Q: The target is a NIPSNAP family protein from Actinomycetota: MIWQLRTYTIKPGEMDGFLDLWRNWVVPARERLGFEIRGGWFDEQDGTFIWLVGHAAPDGWEAIERHYYEEGGRENFPRDPKDFLAQIETRLLSEA

The starting binder is a nanobody, numbered sequentially along its chain: EVQLVESGGGLVQAGGSLRLSCVASGINVNFYSAAWYRQPPGNERDWVATIEGGRTTYADSVKGRFTVSRDNAKNTLYLQMNSLEPEDTATYYCWDSDLGIWGQGTLVTVSS

Co-folded model of the target and the binder:
Amino acid sequence: MIWQLRTYTIKPGEMDGFLDLWRNWVVPARERLGFEIRGGWFDEQDGTFIWLVGHAAPDGWEAIERHYYEEGGRENFPRDPKDFLAQIETRLLSEA
Amino acid sequence: EVQLVESGGGLVQAGGSLRLSCVASGINVNFYSAAWYRQPPGNERDWVATIEGGRTTYADSVKGRFTVSRDNAKNTLYLQMNSLEPEDTATYYCWDSDLGIWGQGTLVTVSS
């Protein structure tokens, strides 16, 4: 099981719209492809959103992530998630 | 408006070197999980190299000649290509796994 920590800075005024997109479109699309979501947290004061997403990733994280972006149906989302972001940082993690 | 833009391609003689760059515009990224692919004329896009954190992996055909790296201070992903061969002729694309986007590509032509 490989885990990715995703840390976003959300553009000013965009947090509520982003949370709706994440809950109703991003999370279900990830889960349909076998990803596990372990929380989502935000701080309105500085626009931070943090979440953990995991997958067995039998061919590695890059391969399953590319499959998600190609086959996850993101073209059907009401808005592109990256349009909410001023910054993104990620890290790959192993479970303790 | 969020884009990856490659640069550094061009015409080079066999045995030469080029360094490709990939930068993101419209967003700050750290290129933690990213890759280079190439598409030879008339062929499908082939994997070249991947960087994930501090680890790099390479296709057998480029191992020892190509090096992927990033400069976090400049938010730039690099591909250093040495000992170029005519078979390396292709359009080179960067891929950022964290955003799920491709660059527009930069053409590399290696003449004999």
């Amino acid at each position: 099981m490989i885990w990715q920590l995703r840390t976003y800075t959300i553009k000013p005024g965009e947090m509520d719209g982003f949370l709706d997109l994440w809950r109703n479109w991003v999370v279900p699309a990830r889960e349909r492809l076998g990803f596990e979501i372990r929380g989502g947290w935000f701080d309105e004061q500085d626009g931070t959103f943090i979440w953990l997403v995991g997958h067995a990733a039998p061919d590695g994280w890059e391969a399953i992530e590319r499959h998600y972006y190609e086959e996850g149906g993101r073209e059907n989302f009401p808005r592109d998630p990256k349009d909410f972001l001023a910054q993104i940082e990620t890290r790959l993690l192993s479970e303790a | 408006e969020v884009q990856l833009v490659e640069s550094g391609g061009g015409l080079v003689q066999a045995g030469g070197s080029l360094r490709l760059s990939c930068v993101a515009s419209g967003i700050n990224v750290n290129f933690y999980s990213a890759a280079w692919y190439r598409q030879p004329p008339g062929n499908e896009r082939d994997w070249v190299a991947t960087i994930e954190g501090g680890r790099t992996t390479y296709a057998d055909s480029v191992k020892g000649r190509f090096t992927v790296s990033r400069d976090n201070a400049k938010n730039t992903l690099y591909l250093q290509m040495n000992s170029l061969e005519p078979e390396d002729t292709a359009t080179y694309y960067c891929w950022d796994s964290d955003l799920g986007i491709w660059g527009q590509g930069t053409l590399v032509t290696v003449s004999s």

How does it sit?

A: All structures and outcomes here are computed predictions, untested by experiment. The binder's CDR1 runs along the target strand from Ala86 to Leu92. CDR2, CDR3 and nearby framework meet a target helix bearing Glu62, Glu65, Arg66 and Tyr69.

Q: Is Tyr32→Gln/Asp98→His worth making? In CDR1, Tyr32 rests on target Thr90, Arg91 and Leu92; in CDR3, Asp98's side chain hydrogen-bonds to target Gln4 and Thr90.

A: Probably not; binding is predicted to fall. Gln32 misses Leu92 and His98 loses the Gln4 bond, which may loosen the hold on the strands.

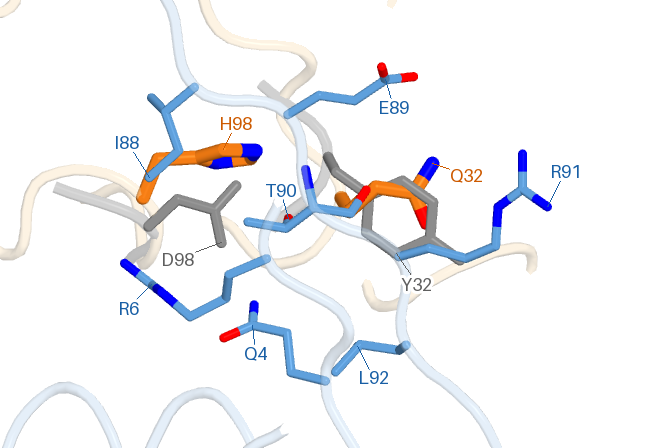
Tyr32→Gln/Asp98→His near target Gln4 and Thr90, with old side chains gray, new ones orange and target residues blue. The close-ups each come from a single predicted structure, whose polar contacts are dashed; the discussion ignores those that don't recur across predictions.

Q: Up, down or flat for Ser97→Gly/Leu99→Tyr? These CDR3 residues touch target Glu65 and Ile88, respectively.

A: Down, in the prediction. Tyr99 adds contact with Lys82 and Leu85, but Gly97 only grazes the helix, and binder Asn28 loses a backbone bond to target Ala86. Those losses may outweigh the gain.

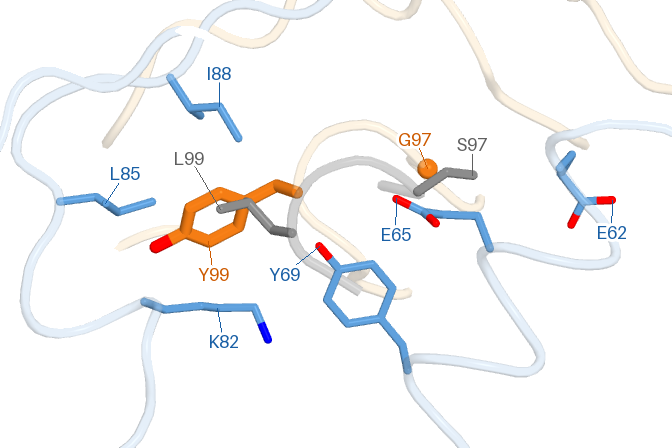
Ser97→Gly/Leu99→Tyr beside target Glu65, Leu85 and Ile88.

Q: How well does it bind after Ile27→Pro/Ala35→Tyr? In CDR1, Ile27 lies against target Leu85, Gln87 and Ile88, while Ala35 grazes Glu62.

A: Less well, by prediction. Tyr35 reaches Glu62, but Pro27 and binder Val29 both lose target Ile88, perhaps weakening a hydrophobic anchor.

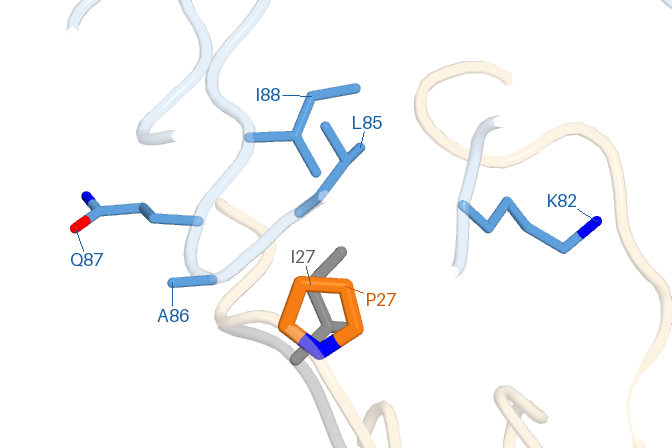
Ile27→Pro near target Leu85, Gln87 and Ile88.

Q: Would Glu52→Val/Asp98→Tyr pay off? CDR2's Glu52 bonds to the backbone of target Glu62 and touches Leu92; Asp98 bonds to Gln4 and Thr90.

A: No; a large fall is predicted, with no reliable placement on the target. Tyrosine may be too bulky at 98.

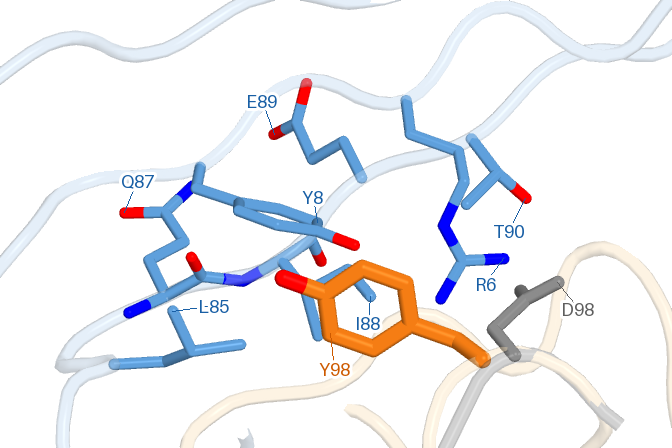
Asp98→Tyr overlaid on the earlier pose, near target Arg6 and Thr90.

Q: Which way does Glu52→Gln/Ser97→Arg/Asp98→Arg move binding? The old residues meet target Glu62, Glu65 and Thr90, respectively.

A: Sharply down, as modelled, with no dependable pose. Two long arginines could crowd CDR3 and repel target Arg6.

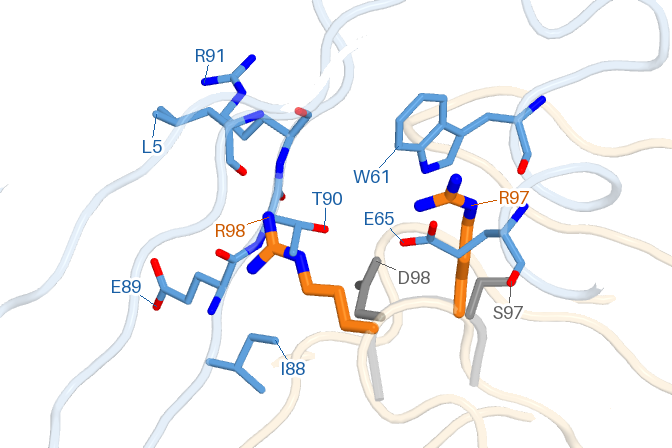
Ser97→Arg/Asp98→Arg overlaid on the earlier pose, near target Glu65 and Thr90.

Q: How does Tyr32→His/Ala35→Met fare? Tyr32 covers target Thr90 to Leu92, and Ala35 skims Glu62.

A: Weaker binding is expected. Met35 touches Glu62, but binder Tyr37 and Glu52 lose their bonds to it. His32, like glutamine earlier, misses Leu92. Either loss could matter.

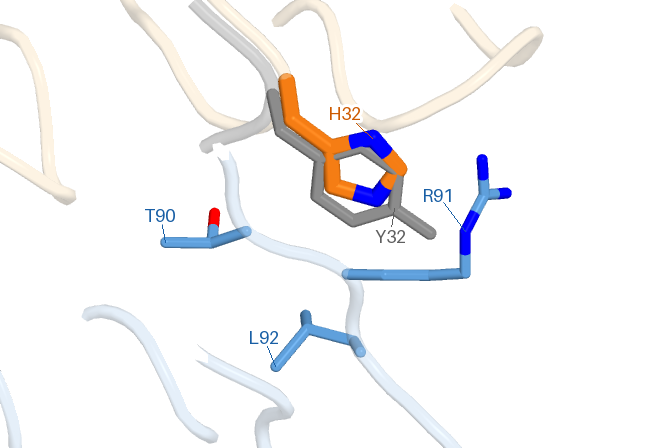
Tyr32→His beside target Thr90, Arg91 and Leu92.

Q: Is Tyr32→Glu/Ser33→Thr/Asp98→Pro worthwhile? Tyr32 lies along the target strand, CDR1's Ser33 brushes target Trp61, and Asp98 bonds to Gln4 and Thr90.

A: Probably, yes; a gain is predicted, making this the best design so far. Glu32 hydrogen-bonds to Gln4, Thr90 and the backbone of Arg91 and Leu92. Thr33 bonds to Gln4 and touches Trp61 and Leu92, while Pro98 rests on Ile88 and Thr90. CDR1 seems to take over Asp98's polar role, though no change is tested alone.

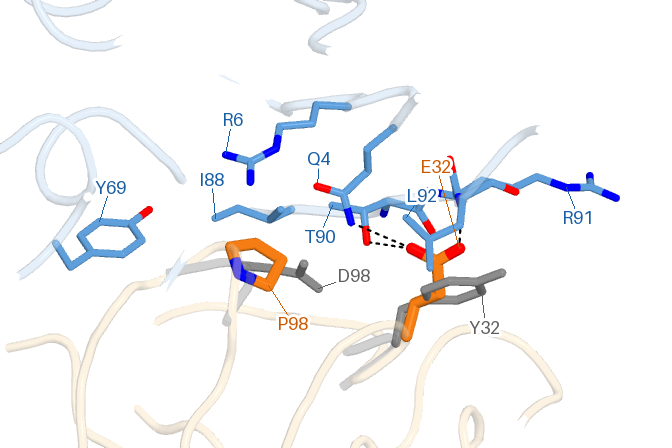
Tyr32→Glu/Asp98→Pro among target Gln4, Ile88, Thr90 and Leu92.

Q: Up, down or flat for Gly26→Asp/Ile27→Leu in CDR1? Gly26 grazes target Leu85, and Ile27 spans Leu85 to Ile88.

A: Down, by prediction. Leu27 keeps the same partners and Asp26 finds no lasting one. Binder Asn28 loses its bond to target Ala86, suggesting a disturbed loop.

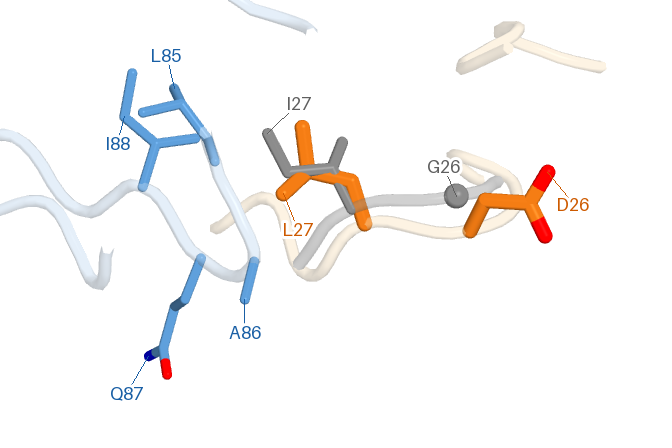
Gly26→Asp/Ile27→Leu along target Leu85 to Ile88.

Q: What is binding like after Thr33→Lys/Pro98→His? Thr33 meets target Gln4, Trp61 and Leu92; Pro98 meets Tyr69, Ile88 and Thr90.

A: Predicted to be far weaker, with no trustworthy pose. His98 allowed a pose earlier, so suspicion falls on the long lysine, without proof.

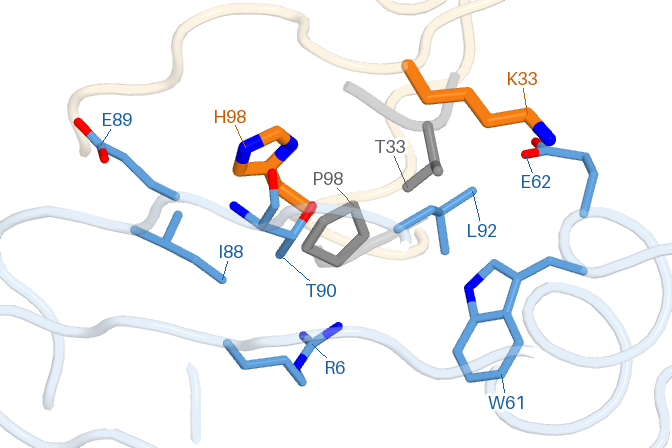
Thr33→Lys/Pro98→His overlaid on the earlier pose, near target Trp61 and Thr90.

Q: Is there value in Glu52→Phe/Gly53→Phe/Ser97→Ile? Glu52 bonds to the backbone of target Trp61 and Glu62, CDR2's Gly53 brushes Leu92, and Ser97 bonds to Glu65.

A: Probably none; predicted binding drops steeply and the placement is uncertain. These larger, nonpolar side chains cannot make those hydrogen bonds and may not fit.

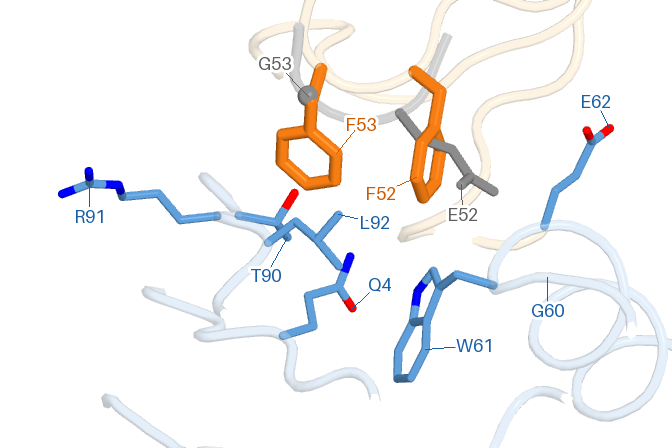
Glu52→Phe/Gly53→Phe overlaid on the earlier pose, near target Trp61 and Leu92.

Q: Which direction for Gly53→Ile/Gly100→Phe? Gly53 skims target Leu92, and CDR3's Gly100 skims Tyr69.

A: Down, as computed. Ile53 finds no steady partner, while Phe100 spreads across the helix. The binder shifts, and its Asn30 and Glu32 lose bonds to target Thr90 and Gln4, so helix contact may come at the strands' expense.

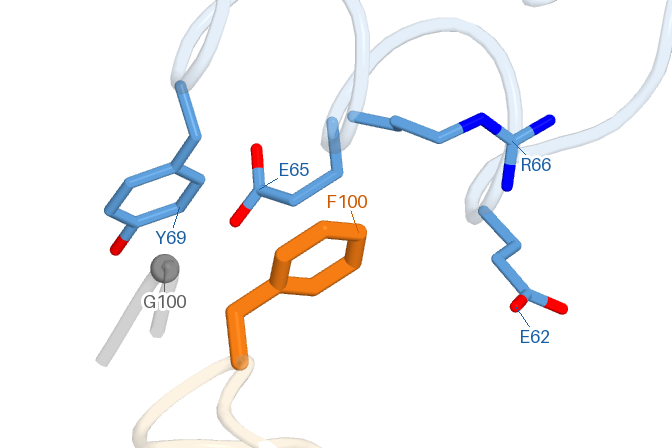
Gly100→Phe against target Glu62, Glu65, Arg66 and Tyr69.

Q: How well does it bind with Val29→Lys/Ala35→Asn? CDR1's Val29 now only grazes target Ile88, and Ala35 touches Glu62.

A: Better, by prediction, so both changes are kept. Lys29 lies against Ile88, presumably using its hydrocarbon stem, and Asn35's amide donates a hydrogen bond to Glu62. These gains may offset Glu32's lost bonds to target Gln4 and Thr90.

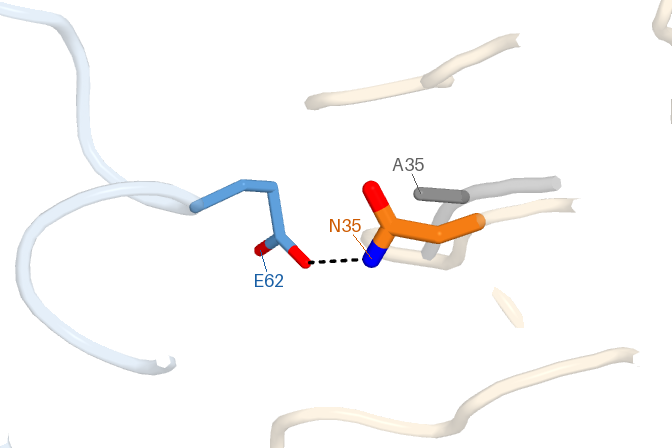
Ala35→Asn beside target Glu62.

Q: Is Asn28→Lys/Glu52→Leu worth it? CDR1's Asn28 pairs backbones with target Ala86 and Ile88, and Glu52 now just rests on Glu62.

A: Probably, yes; binding is predicted to rise, and this becomes the best design so far. Lys28 keeps the pairing, Leu52 touches Glu62 and Leu92, and binder Glu32 regains its two bonds. Replacing an acid beside Glu62 with a modest hydrophobic group may help, though the credit cannot be divided.

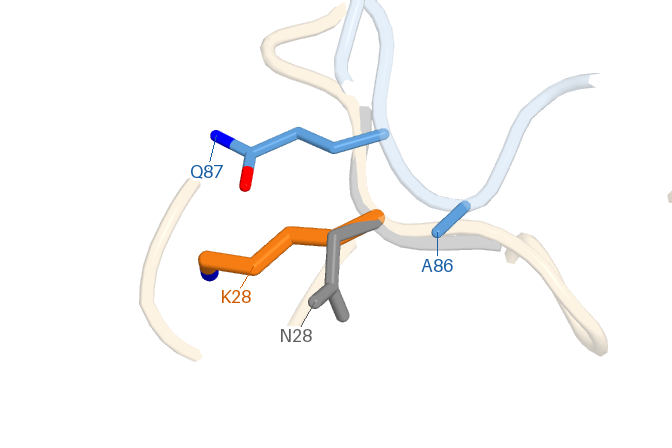
Asn28→Lys beside target Ala86 and Gln87.

Q: Up, down or flat for Lys29→Arg/Asn35→Lys/Leu52→Tyr? Lys29 touches target Ile88, Asn35 bonds to Glu62, and Leu52 bridges Glu62 and Leu92.

A: Far down, in the prediction, with no settled pose. Larger side chains at 35 and 52 may crowd Glu62, despite lysine's complementary charge.

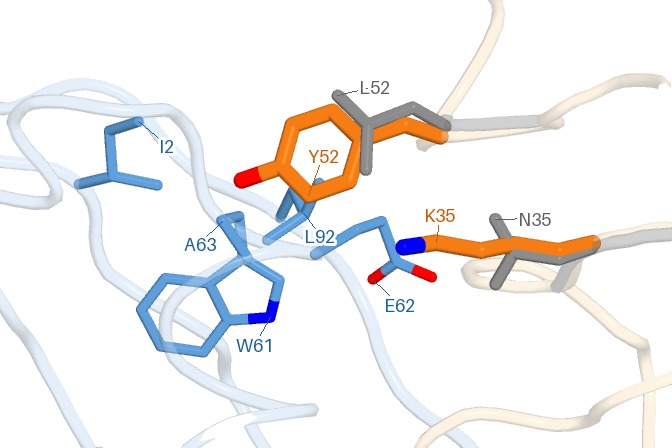
Asn35→Lys/Leu52→Tyr overlaid on the earlier pose, near target Glu62 and Leu92.

Q: Where does Asn30→Tyr/Glu32→Lys leave binding? CDR1's Asn30 touches target Glu89 and bonds to Thr90's backbone; Glu32 bonds to Gln4 and Thr90 through Leu92.

A: Much weaker, as modelled, with no reliable placement. Lysine cannot accept hydrogen bonds as glutamate does, so that network probably collapses.

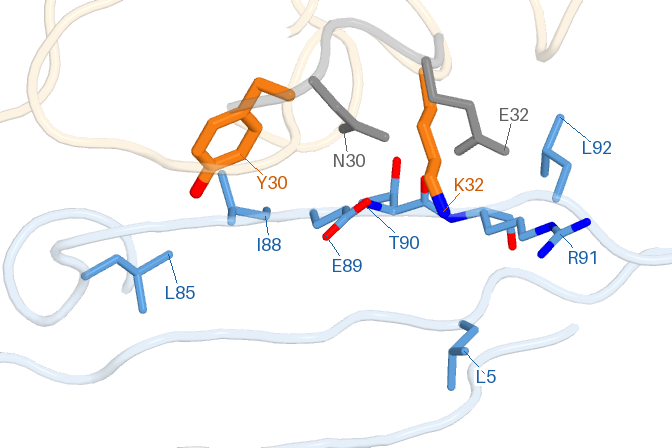
Asn30→Tyr/Glu32→Lys overlaid on the earlier pose, along target Glu89 to Leu92.

Q: Would Thr33→Pro/Leu99→Ala help? Thr33 sits against target Leu92, and Leu99 against Ile88.

A: Probably not; a large loss is predicted, and the pose is unresolved. Proline may distort the backbone beside binder Glu32, while alanine offers Ile88 less cover.

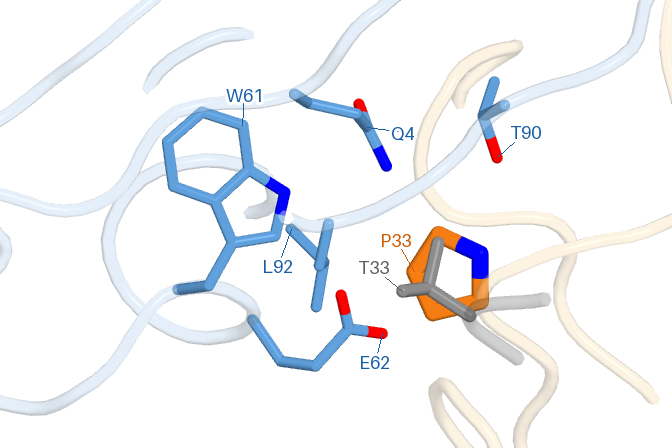
Thr33→Pro overlaid on the earlier pose, near target Gln4 and Leu92.

Q: Which way for Lys28→Asn/Glu32→Phe/Gly100→Ser? Lys28 pairs with the target strand, Glu32 bonds around Thr90, and Gly100 brushes Tyr69.

A: Steeply down, by prediction, with no dependable pose. Asn28 was tolerated earlier, so losing Glu32's bonds is a likelier cause, although Ser100 could contribute.

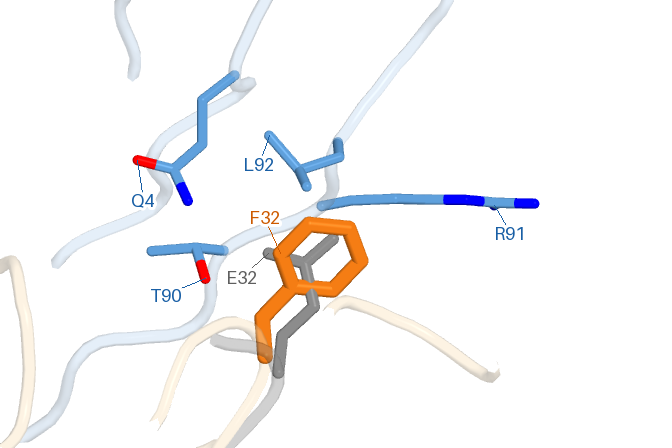
Glu32→Phe overlaid on the earlier pose, near target Gln4, Thr90 and Leu92.

Q: How well does it bind after Lys28→Tyr/Lys29→Tyr? Lys28 pairs backbones with target Ala86 and Ile88, and Lys29 leans on Ile88.

A: Less well, the prediction says. The tyrosines keep those contacts and add Glu89, but binder Leu99 loses target Ile88 and Pro98 loses a backbone bond to Arg6. The contacts do not clearly explain the fall.

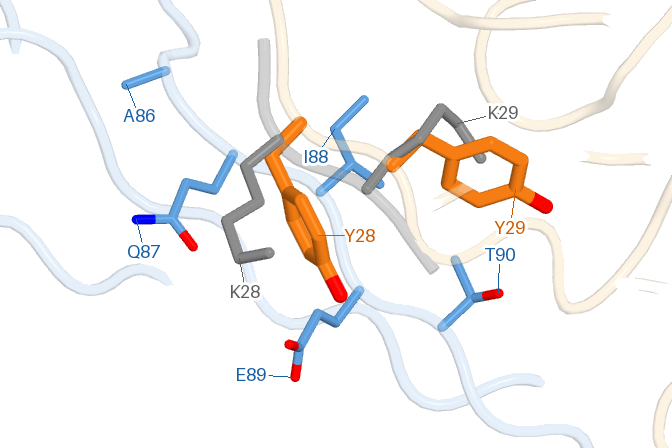
Lys28→Tyr/Lys29→Tyr along target Ala86 to Thr90.

Q: Which design is best overall?

A: The one carrying Asn28→Lys/Val29→Lys/Tyr32→Glu/Ser33→Thr/Ala35→Asn/Glu52→Leu/Asp98→Pro. It is predicted to bind far better than the start, with a confidently modelled interface: EVQLVESGGGLVQAGGSLRLSCVASGIKKNFETANWYRQPPGNERDWVATILGGRTTYADSVKGRFTVSRDNAKNTLYLQMNSLEPEDTATYYCWDSPLGIWGQGTLVTVSS

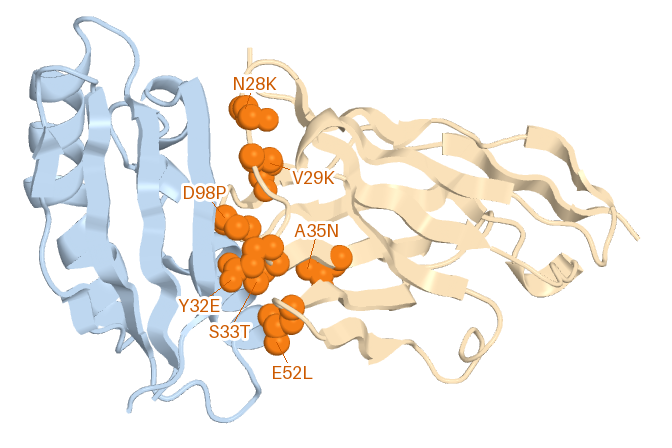
The final complex, with the target pale blue, the binder pale orange and changed side chains as orange spheres.

Q: What does this target want from a binder?

A: The predictions favor a CDR1 fitted closely to the target strand. Binder residue 28 pairs backbones with Ala86 and Ile88, Asn30 bonds to Thr90's backbone, and an acceptor, Glu32, ties Gln4 to the stretch from Thr90 to Leu92. They also favor aliphatic cover: binder Ile27, Lys29 and Leu99 on target Ile88, Thr33 and Leu52 on Leu92, and compact Pro98 on Thr90.

On the helix, small polar groups, binder Asn35 and Ser97, suit target Glu62, while binder Tyr37 and Trp95 meet Arg66.

The predictions disfavor designs that lose Glu32, put proline at 27 or 33, or add bulk at 33, 35, 52, 53, 97, 98 or 100. Because changes always come in groups, each of these preferences is an inference.